Antibody variants against an XRE-family transcriptional regulator

The target was a Salinibacter transcriptional regulator with an XRE-family HTH domain.

Target sequence: MSRKQIDAPLQPQEAFGKAVRLRRHELELSQEELGARCDLDRTYISGIERGERNPTIQTIWVFADGLEIASHALLERTEKRIEQAKEEKGDP

Starting antibody Fv, numbered sequentially along each chain: VH: QITLKESGPTLVKPTQTLTLTCSFSGFSLSTFLMGVGWIRQPPGKALEWLALINWADEKYHTTSLKTRLTISKDTSKNQVVLTMTNMDPVDTATYYCARTHGYNQASLSGKTIWGQGTTVTVSS VL: ELVLTQPPSVSAAPGQKVTISCSGSSSKQKVVLVSWYQQLPGTAPKLLIYDNKRRPSGIPDRFSGSKSGTSATLGITGLQTGDEADYYCGTQDKSLKLGVFGGGTELTVL

Folding the sequences together gives this model.
Amino acid sequence: MSRKQIDAPLQPQEAFGKAVRLRRHELELSQEELGARCDLDRTYISGIERGERNPTIQTIWVFADGLEIASHALLERTEKRIEQAKEEKGDP
Amino acid sequence: QITLKESGPTLVKPTQTLTLTCSFSGFSLSTFLMGVGWIRQPPGKALEWLALINWADEKYHTTSLKTRLTISKDTSKNQVVLTMTNMDPVDTATYYCARTHGYNQASLSGKTIWGQGTTVTVSS
Amino acid sequence: ELVLTQPPSVSAAPGQKVTISCSGSSSKQKVVLVSWYQQLPGTAPKLLIYDNKRRPSGIPDRFSGSKSGTSATLGITGLQTGDEADYYCGTQDKSLKLGVFGGGTELTVL
Repeated sequence: MSRKQIDAPLQPQEAFGKAVRLRRHELELSQEELGARCDLDRTYISGIERGERNPTIQTIWVFADGLEIASHALLERTEKRIEQAKEEKGDP
Repeated sequence: QITLKESGPTLVKPTQTLTLTCSFSGFSLSTFLMGVGWIRQPPGKALEWLALINWADEKYHTTSLKTRLTISKDTSKNQVVLTMTNMDPVDTATYYCARTHGYNQASLSGKTIWGQGTTVTVSS
Repeated sequence: ELVLTQPPSVSAAPGQKVTISCSGSSSKQKVVLVSWYQQLPGTAPKLLIYDNKRRPSGIPDRFSGSKSGTSATLGITGLQTGDEADYYCGTQDKSLKLGVFGGGTELTVL
């Protein structure tokens, strides 16, 4: 990836991945354990957490269920990660 | 409040077909990630997982009984039906239905809720 | 096909601690999430532990669970005579996507 892409605004799937990872850690779940809850491979979980995959709406709801959190709350955390990234870059 | 109740015959003759109904309330099988499974327990023996049907109409059957088992649902009636063909005295057991929730459907893992069971005796 | 092995019986005195093991039959078969069920005499099974170590609401913390590799353990402290029951572990056979129960363990409180 270029240097310009490193400076780009945090994308929704990247913010979602961070929110998923943080919630998984709150629950003390491994990626393998979360994958088992969701019937997804550990590598898929890892790809989501790194922002390398753009999940469908159904997949977002599956993750919310496996992470013991309402889907709207998981998305709210996602939005907060985006806002935090703007503040760290000094966006007005 | 979630409840499940098993119903069907208590006595079946060898070779006959057993039909059991699980009637439930407090949830719907049209709801995302819901499932209903069947487990049996012969007198004095271990639990045996039999079959499961989920909200998406996906069906799973234990390998040893796959050719004898059929599972179906009627979402409008909140019922799941298990049919087992060619009954034998070794199939004498208490049969349970249980609700599961989550995308991982196997073993009735996660937070499960069980019915009280119905005893089926197979004898001539 | 995955088989879960449990000891047939365990016993201990009231107030003591007991552990019940649950071992998967193959190192190639992954045992990731284990549940434990209590079956009191004449009753339906009741969920005690899910996802290796988590307790449903209403299960006291003297019941605990753990997992290492393909082996899981149910721990019960402060044993009471009301804990006399059969205990089953359960998991998914991931290759077949089917449920599997262990053979059960009879707990006697002497």

All structures and binding outcomes were computed, and none was tested experimentally.

Round 1 combined heavy-chain G102K with light-chain K30F/R54S. G102 had grazed target D65, K30 had formed a salt bridge with target E32, and R54 had hydrogen-bonded to the backbone of target L27. The substitutions were predicted to make the antibody bind worse. K102 gained a salt bridge to D65, but F30 and S54 made no lasting contacts, and heavy-chain Y103 and N104 lost interactions with target A36, C38 and D39. These losses probably outweighed the gain, and the starting design remained the baseline.

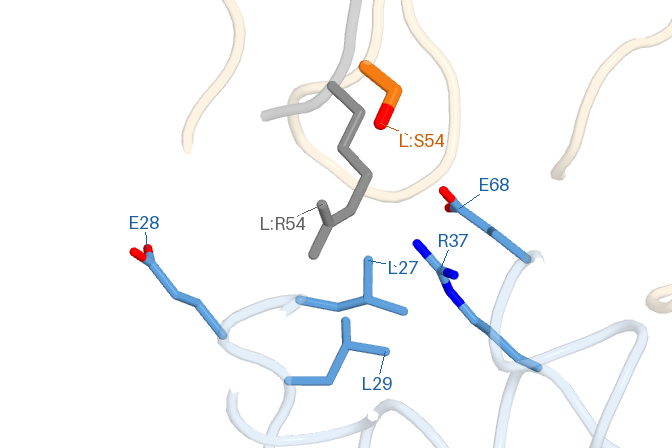
Light-chain R54S near target L27 and R37, with the old side chain gray, the new one orange and target residues blue. Here and below, any dashes link polar atoms that lie close in one sampled model; a bond that most other predictions lack is treated as absent in the text.

Round 2 evaluated light-chain R54K, replacing an arginine that reached the target L27 backbone while sitting near the like-charged target R37. This binder was predicted to bind more weakly than the baseline. Lysine traded the hydrogen bond for a salt bridge with target E68. Positive charge alone seemed insufficient, perhaps because arginine's longer reach and branched donor group better suited the backbone carbonyl.

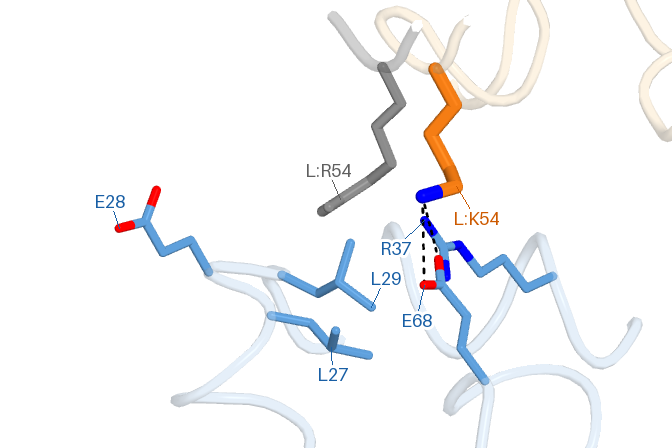
Light-chain R54K with target L27, R37 and E68.

Round 3 joined heavy-chain Q105L/S107A with light-chain K30D. Of the old residues, only K30 had a steady partner, target E32. The variant was predicted to engage the target more tightly and became the baseline. None of the new residues held a contact, the E32 salt bridge was gone, and heavy-chain Y103 slipped off target C38. The contacts did not explain the gain, and no single substitution could be credited.

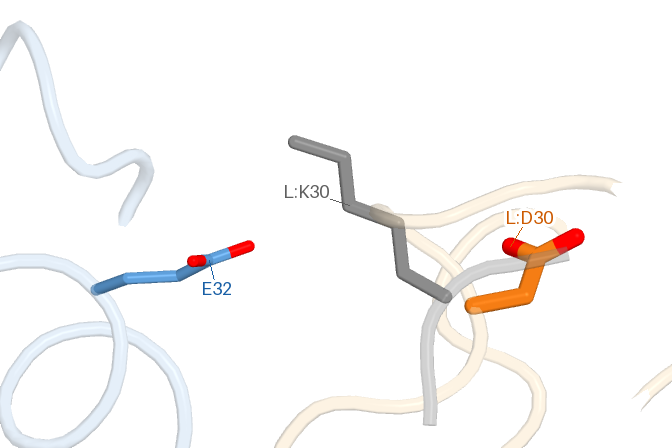
Light-chain K30D with target E32.

Round 4 made heavy-chain L33I/N104D. L33 had rested against target D65, while N104 only brushed target A36 in this baseline. The binder was expected to stick to the target less well. I33 kept the D65 contact and heavy-chain Y103 regained target C38, but D104 had no steady partner. Either isoleucine's different branching or the added charge near an acidic surface could have been responsible.

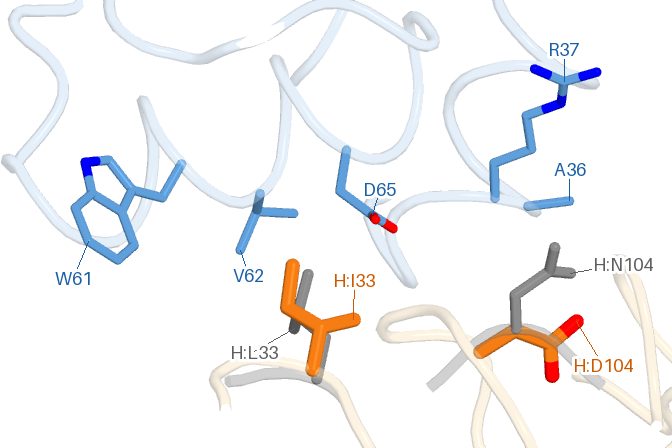
Heavy-chain L33I/N104D with target A36, R37 and D65.

Round 5 paired heavy-chain H101R with light-chain V31I. H101 had hydrogen-bonded to target D65, and V31 had no regular contact. Together they made predicted binding worse. R101 formed a salt bridge with D65, while I31 stayed unengaged. Arginine's bulk might have carried a cost, but the contacts gave no clear reason.

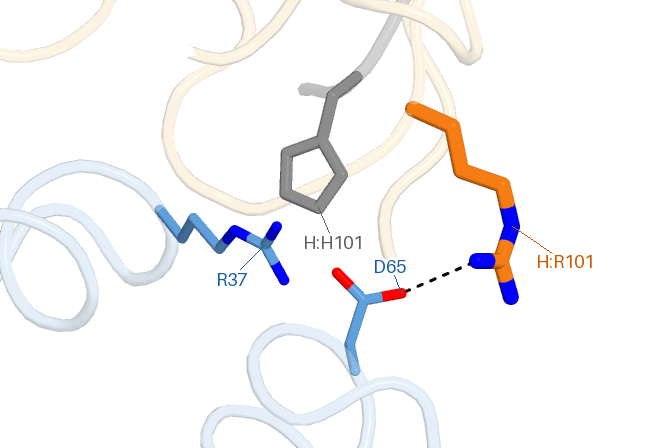
Heavy-chain H101R with target R37 and D65.

Round 6 evaluated heavy-chain N104E, at the asparagine that lightly touched target A36. This binder was predicted to bind far more weakly than the baseline. Glutamate only skimmed target A36 and R37, without a salt bridge, although heavy-chain Y103 again met target C38. Taken with round 4, this suggested that an unpaired negative charge was poorly tolerated here.

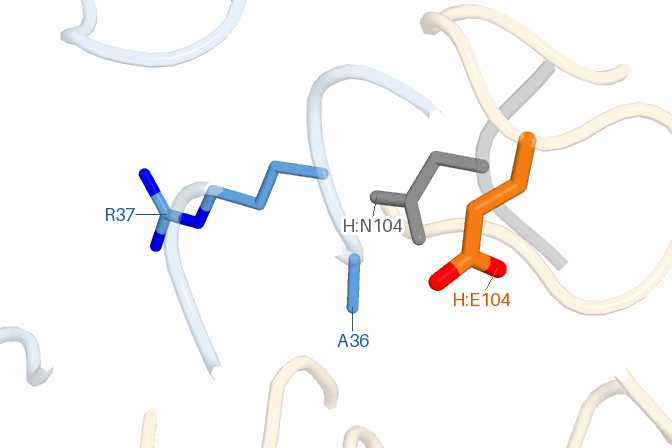
Heavy-chain N104E with target A36 and R37.

Round 7 made heavy-chain L108T, at a position with no persistent target contact. The variant was computed to engage the target about as tightly as the baseline, which was kept. Threonine found no partner either, consistent with a side chain that contributed little to the interface.

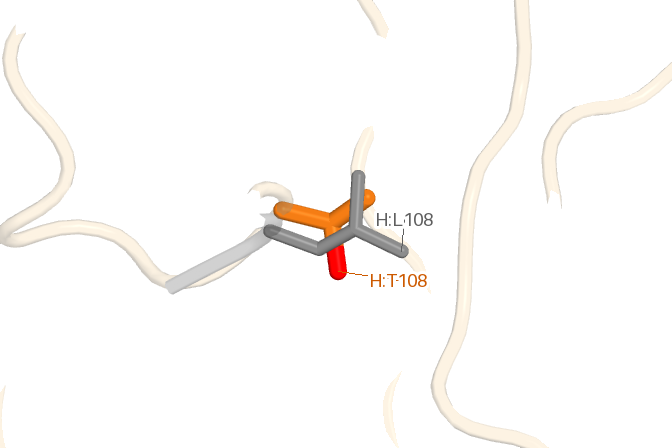
Heavy-chain L108T, with no target residue close enough to draw.

Round 8 introduced light-chain R54E, where arginine had bonded to the target L27 backbone near target R37. The binder was expected to stick far worse than the baseline, and its position on the target could not be modeled reliably. Although reversing the charge might have relieved repulsion from R37, glutamate could not donate the backbone hydrogen bond and may have been repelled by target E28.

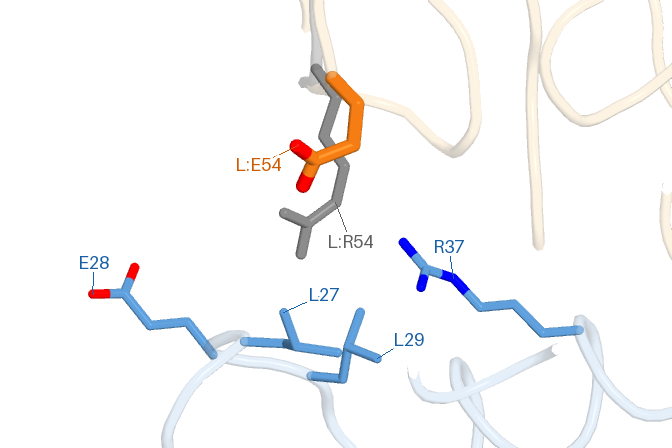
Light-chain R54E with target L27, E28 and R37.

Round 9 combined heavy-chain F32L with light-chain N52H. F32 had lain against target Q58, W61 and V62, and N52 had hydrogen-bonded to target E33. The pair made predicted binding far worse. No dependable model of the complex emerged. Loss of the broad aromatic surface, disruption of the hydrogen bond, or both were plausible causes.

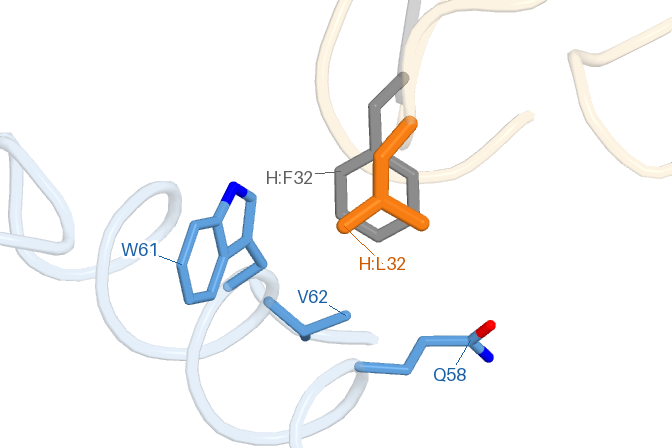
Heavy-chain F32L with target Q58, W61 and V62.

Round 10 evaluated light-chain D51K/R54K. D51 had formed a salt bridge with target R37, and R54 had held the target L27 backbone. This binder was predicted to bind far more weakly than the baseline, and its placement was uncertain. R54K alone had cost less on an earlier baseline, suggesting that a positive K51 facing R37 added to the damage.

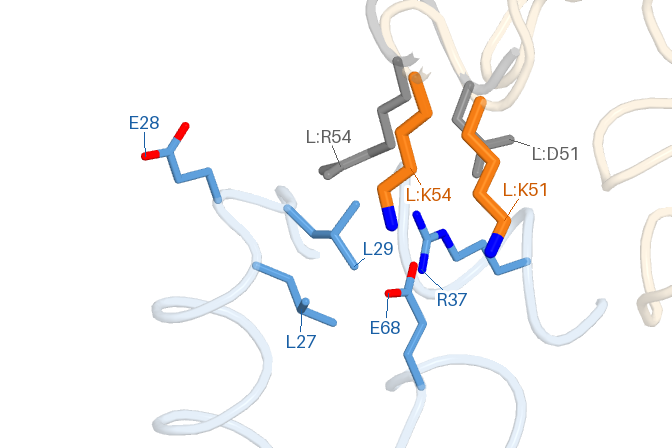
Light-chain D51K/R54K laid onto the earlier design's pose, with target L27, R37 and E68.

Round 11 made light-chain N52D, at the hydrogen-bond partner of target E33. The variant was modeled as engaging the target far less tightly than the baseline. D52 lost the contact, light-chain V32 left target E32 and E33, and light-chain L33 also left E33. Swapping an amide donor for a similarly sized carboxylate likely repelled the glutamate and loosened the neighboring packing.

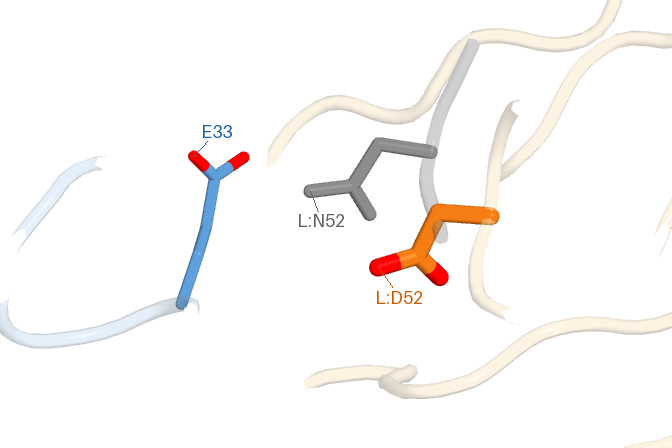
Light-chain N52D with target E33.

Round 12 joined heavy-chain A56E/Y103F with light-chain K94L. A56 had no steady partner, Y103 had leaned on target D39 and V62, and K94 had grazed target L40. The binder was expected to stick worse than the baseline. E56 brushed target Q58, F103 added target C38 to the tyrosine's contacts, and L94 settled against target A36. The extra packing did not explain the decline, though a more negative binder may have suited this acidic site poorly.

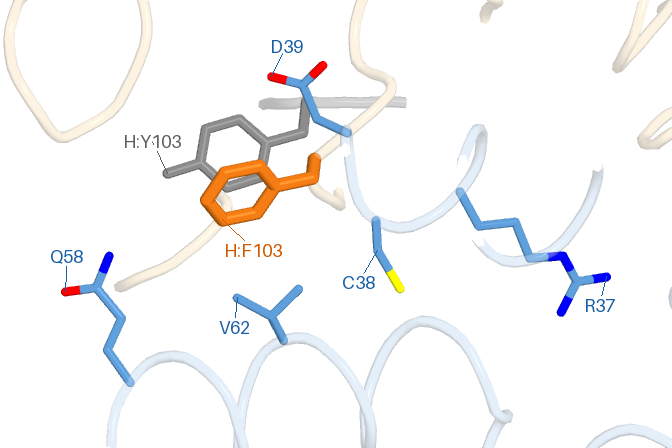
Heavy-chain Y103F with target C38, D39 and V62.

Round 13 made heavy-chain Y103A, at the ring that contacted target D39 and V62. The substitution made predicted binding better and was carried into the baseline. Alanine gave up both contacts and sat against target C38. Since bulkier residues had also reached C38 in variants that ranked worse, the benefit more likely came from a small side chain letting the loop fit with less crowding.

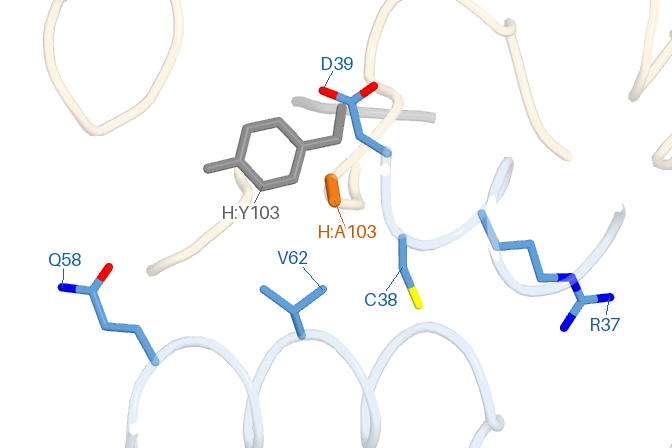
Heavy-chain Y103A with target C38, D39 and V62.

Round 14 evaluated heavy-chain F32R with light-chain V32I/R54L. F32 had covered target Q58, W61 and V62, V32 had touched target E32, E33 and A36, and R54 had bonded to target L27. This binder was predicted to bind far more weakly than the baseline. Its contacts could not be assigned with confidence. Removing both the aromatic ring and a hydrogen-bond donor was a likely cause, but the effects were not separated.

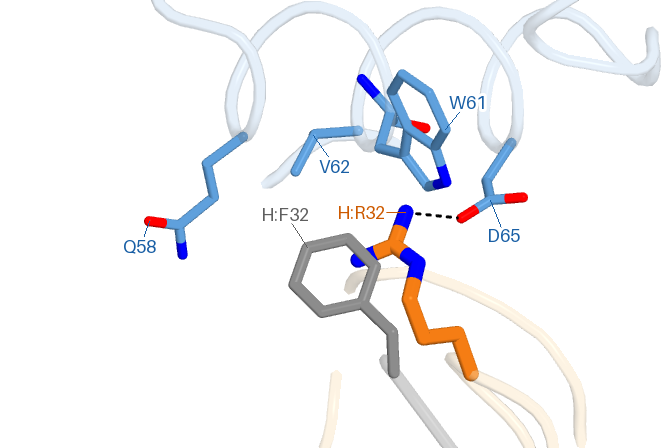
Heavy-chain F32R with target Q58, W61 and V62.

Round 15 introduced light-chain K97M, where lysine had formed a salt bridge with target D39. The variant was computed to engage the target less tightly than the baseline. Methionine made only a glancing contact with D39, and light-chain D30 no longer sat near the like-charged target E32. Because methionine is close to lysine in size, the missing charge probably accounted for the decline.

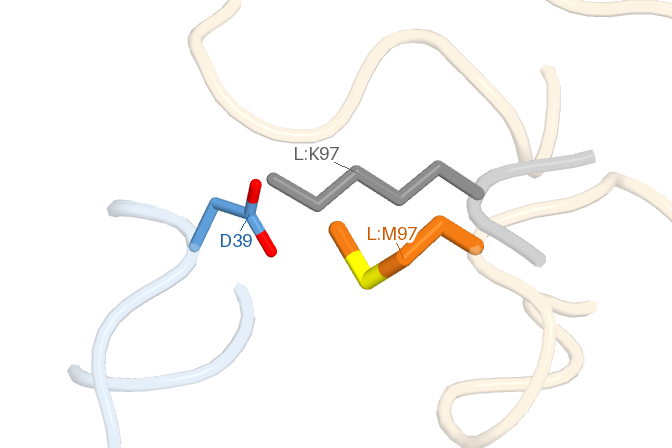
Light-chain K97M with target D39.

Round 16 made heavy-chain F32T/L33R. F32 had rested on target Q58, W61 and V62, and L33 on target V62 and D65. The binder was expected to stick far worse than the baseline. R33 kept leucine's contacts, hydrogen-bonded to the target R37 backbone and formed a salt bridge with D65. However, T32 lost its hold on the target, and heavy-chain K111 lost its own bridge to D65. The arginine apparently just exchanged one ion pair for another and could not offset the missing ring.

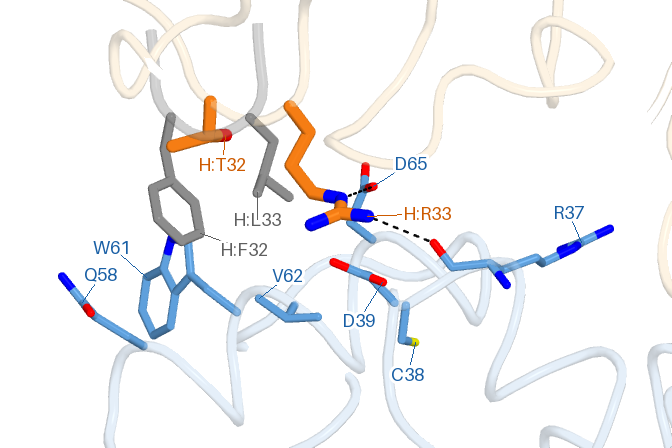
Heavy-chain F32T/L33R with target R37, W61, V62 and D65.

Round 17 made heavy-chain L105Q/G110H, restoring the starting residue at 105. Neither old residue had a lasting target contact. The pair made predicted binding better, and the variant became the baseline. Neither new residue engaged the target steadily, but heavy-chain N104 now packed against target A36 and R37. This suggested an indirect effect on the shape of CDR-H3, attributable only to the pair.

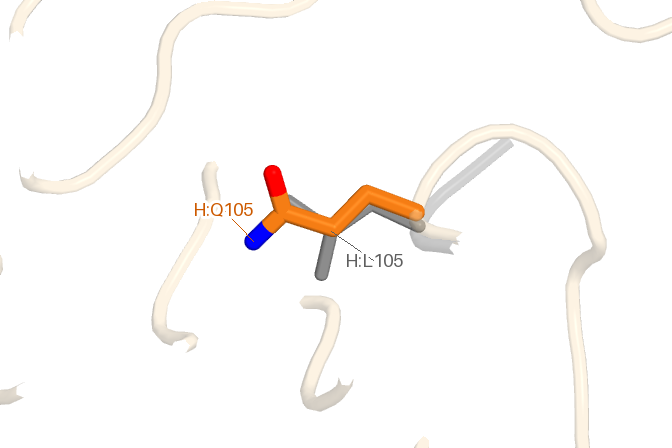
Heavy-chain L105Q, with no target residue close enough to draw.

The round 17 variant was the best overall, with a confidently modeled interface and far better predicted binding than the start. It carried heavy-chain Y103A/S107A/G110H and light-chain K30D.

Final sequence: VH: QITLKESGPTLVKPTQTLTLTCSFSGFSLSTFLMGVGWIRQPPGKALEWLALINWADEKYHTTSLKTRLTISKDTSKNQVVLTMTNMDPVDTATYYCARTHGANQAALSHKTIWGQGTTVTVSS VL: ELVLTQPPSVSAAPGQKVTISCSGSSSKQDVVLVSWYQQLPGTAPKLLIYDNKRRPSGIPDRFSGSKSGTSATLGITGLQTGDEADYYCGTQDKSLKLGVFGGGTELTVL

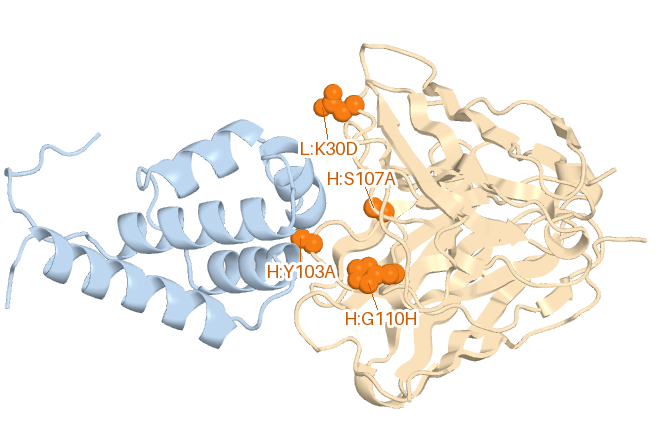
The whole final complex, with the target pale blue, the binder pale orange and side chains that differ from the start as orange spheres.

On the heavy chain, the predictions favored an aromatic F32 against target Q58, W61 and V62, although F32 was never changed alone. Target D65 was met by packing from L33, a hydrogen bond from H101 and a salt bridge from K111. A small residue was preferred at heavy-chain 103, beside target C38, and a neutral amide at 104, by the target A36 backbone. CDR-H3 positions without direct contacts also appeared to matter.

On the light chain, the predictions favored matched polar partners: acidic D51 for target R37, the N52 amide for target E33, arginine at 54 for the target L27 backbone, and positive K97 for target D39. Aliphatic light-chain V32 and L33 covered the target helix around E33 and A36, while the salt bridge from light-chain 30 was dispensable.

The predictions argued against acids at heavy-chain 104 or light-chain 52, against every replacement tried for light-chain R54 and, less directly, against removing the heavy-chain F32 ring or reversing the charge of light-chain D51. Variants that gained a salt bridge while giving up an existing interaction were consistently predicted to bind more weakly.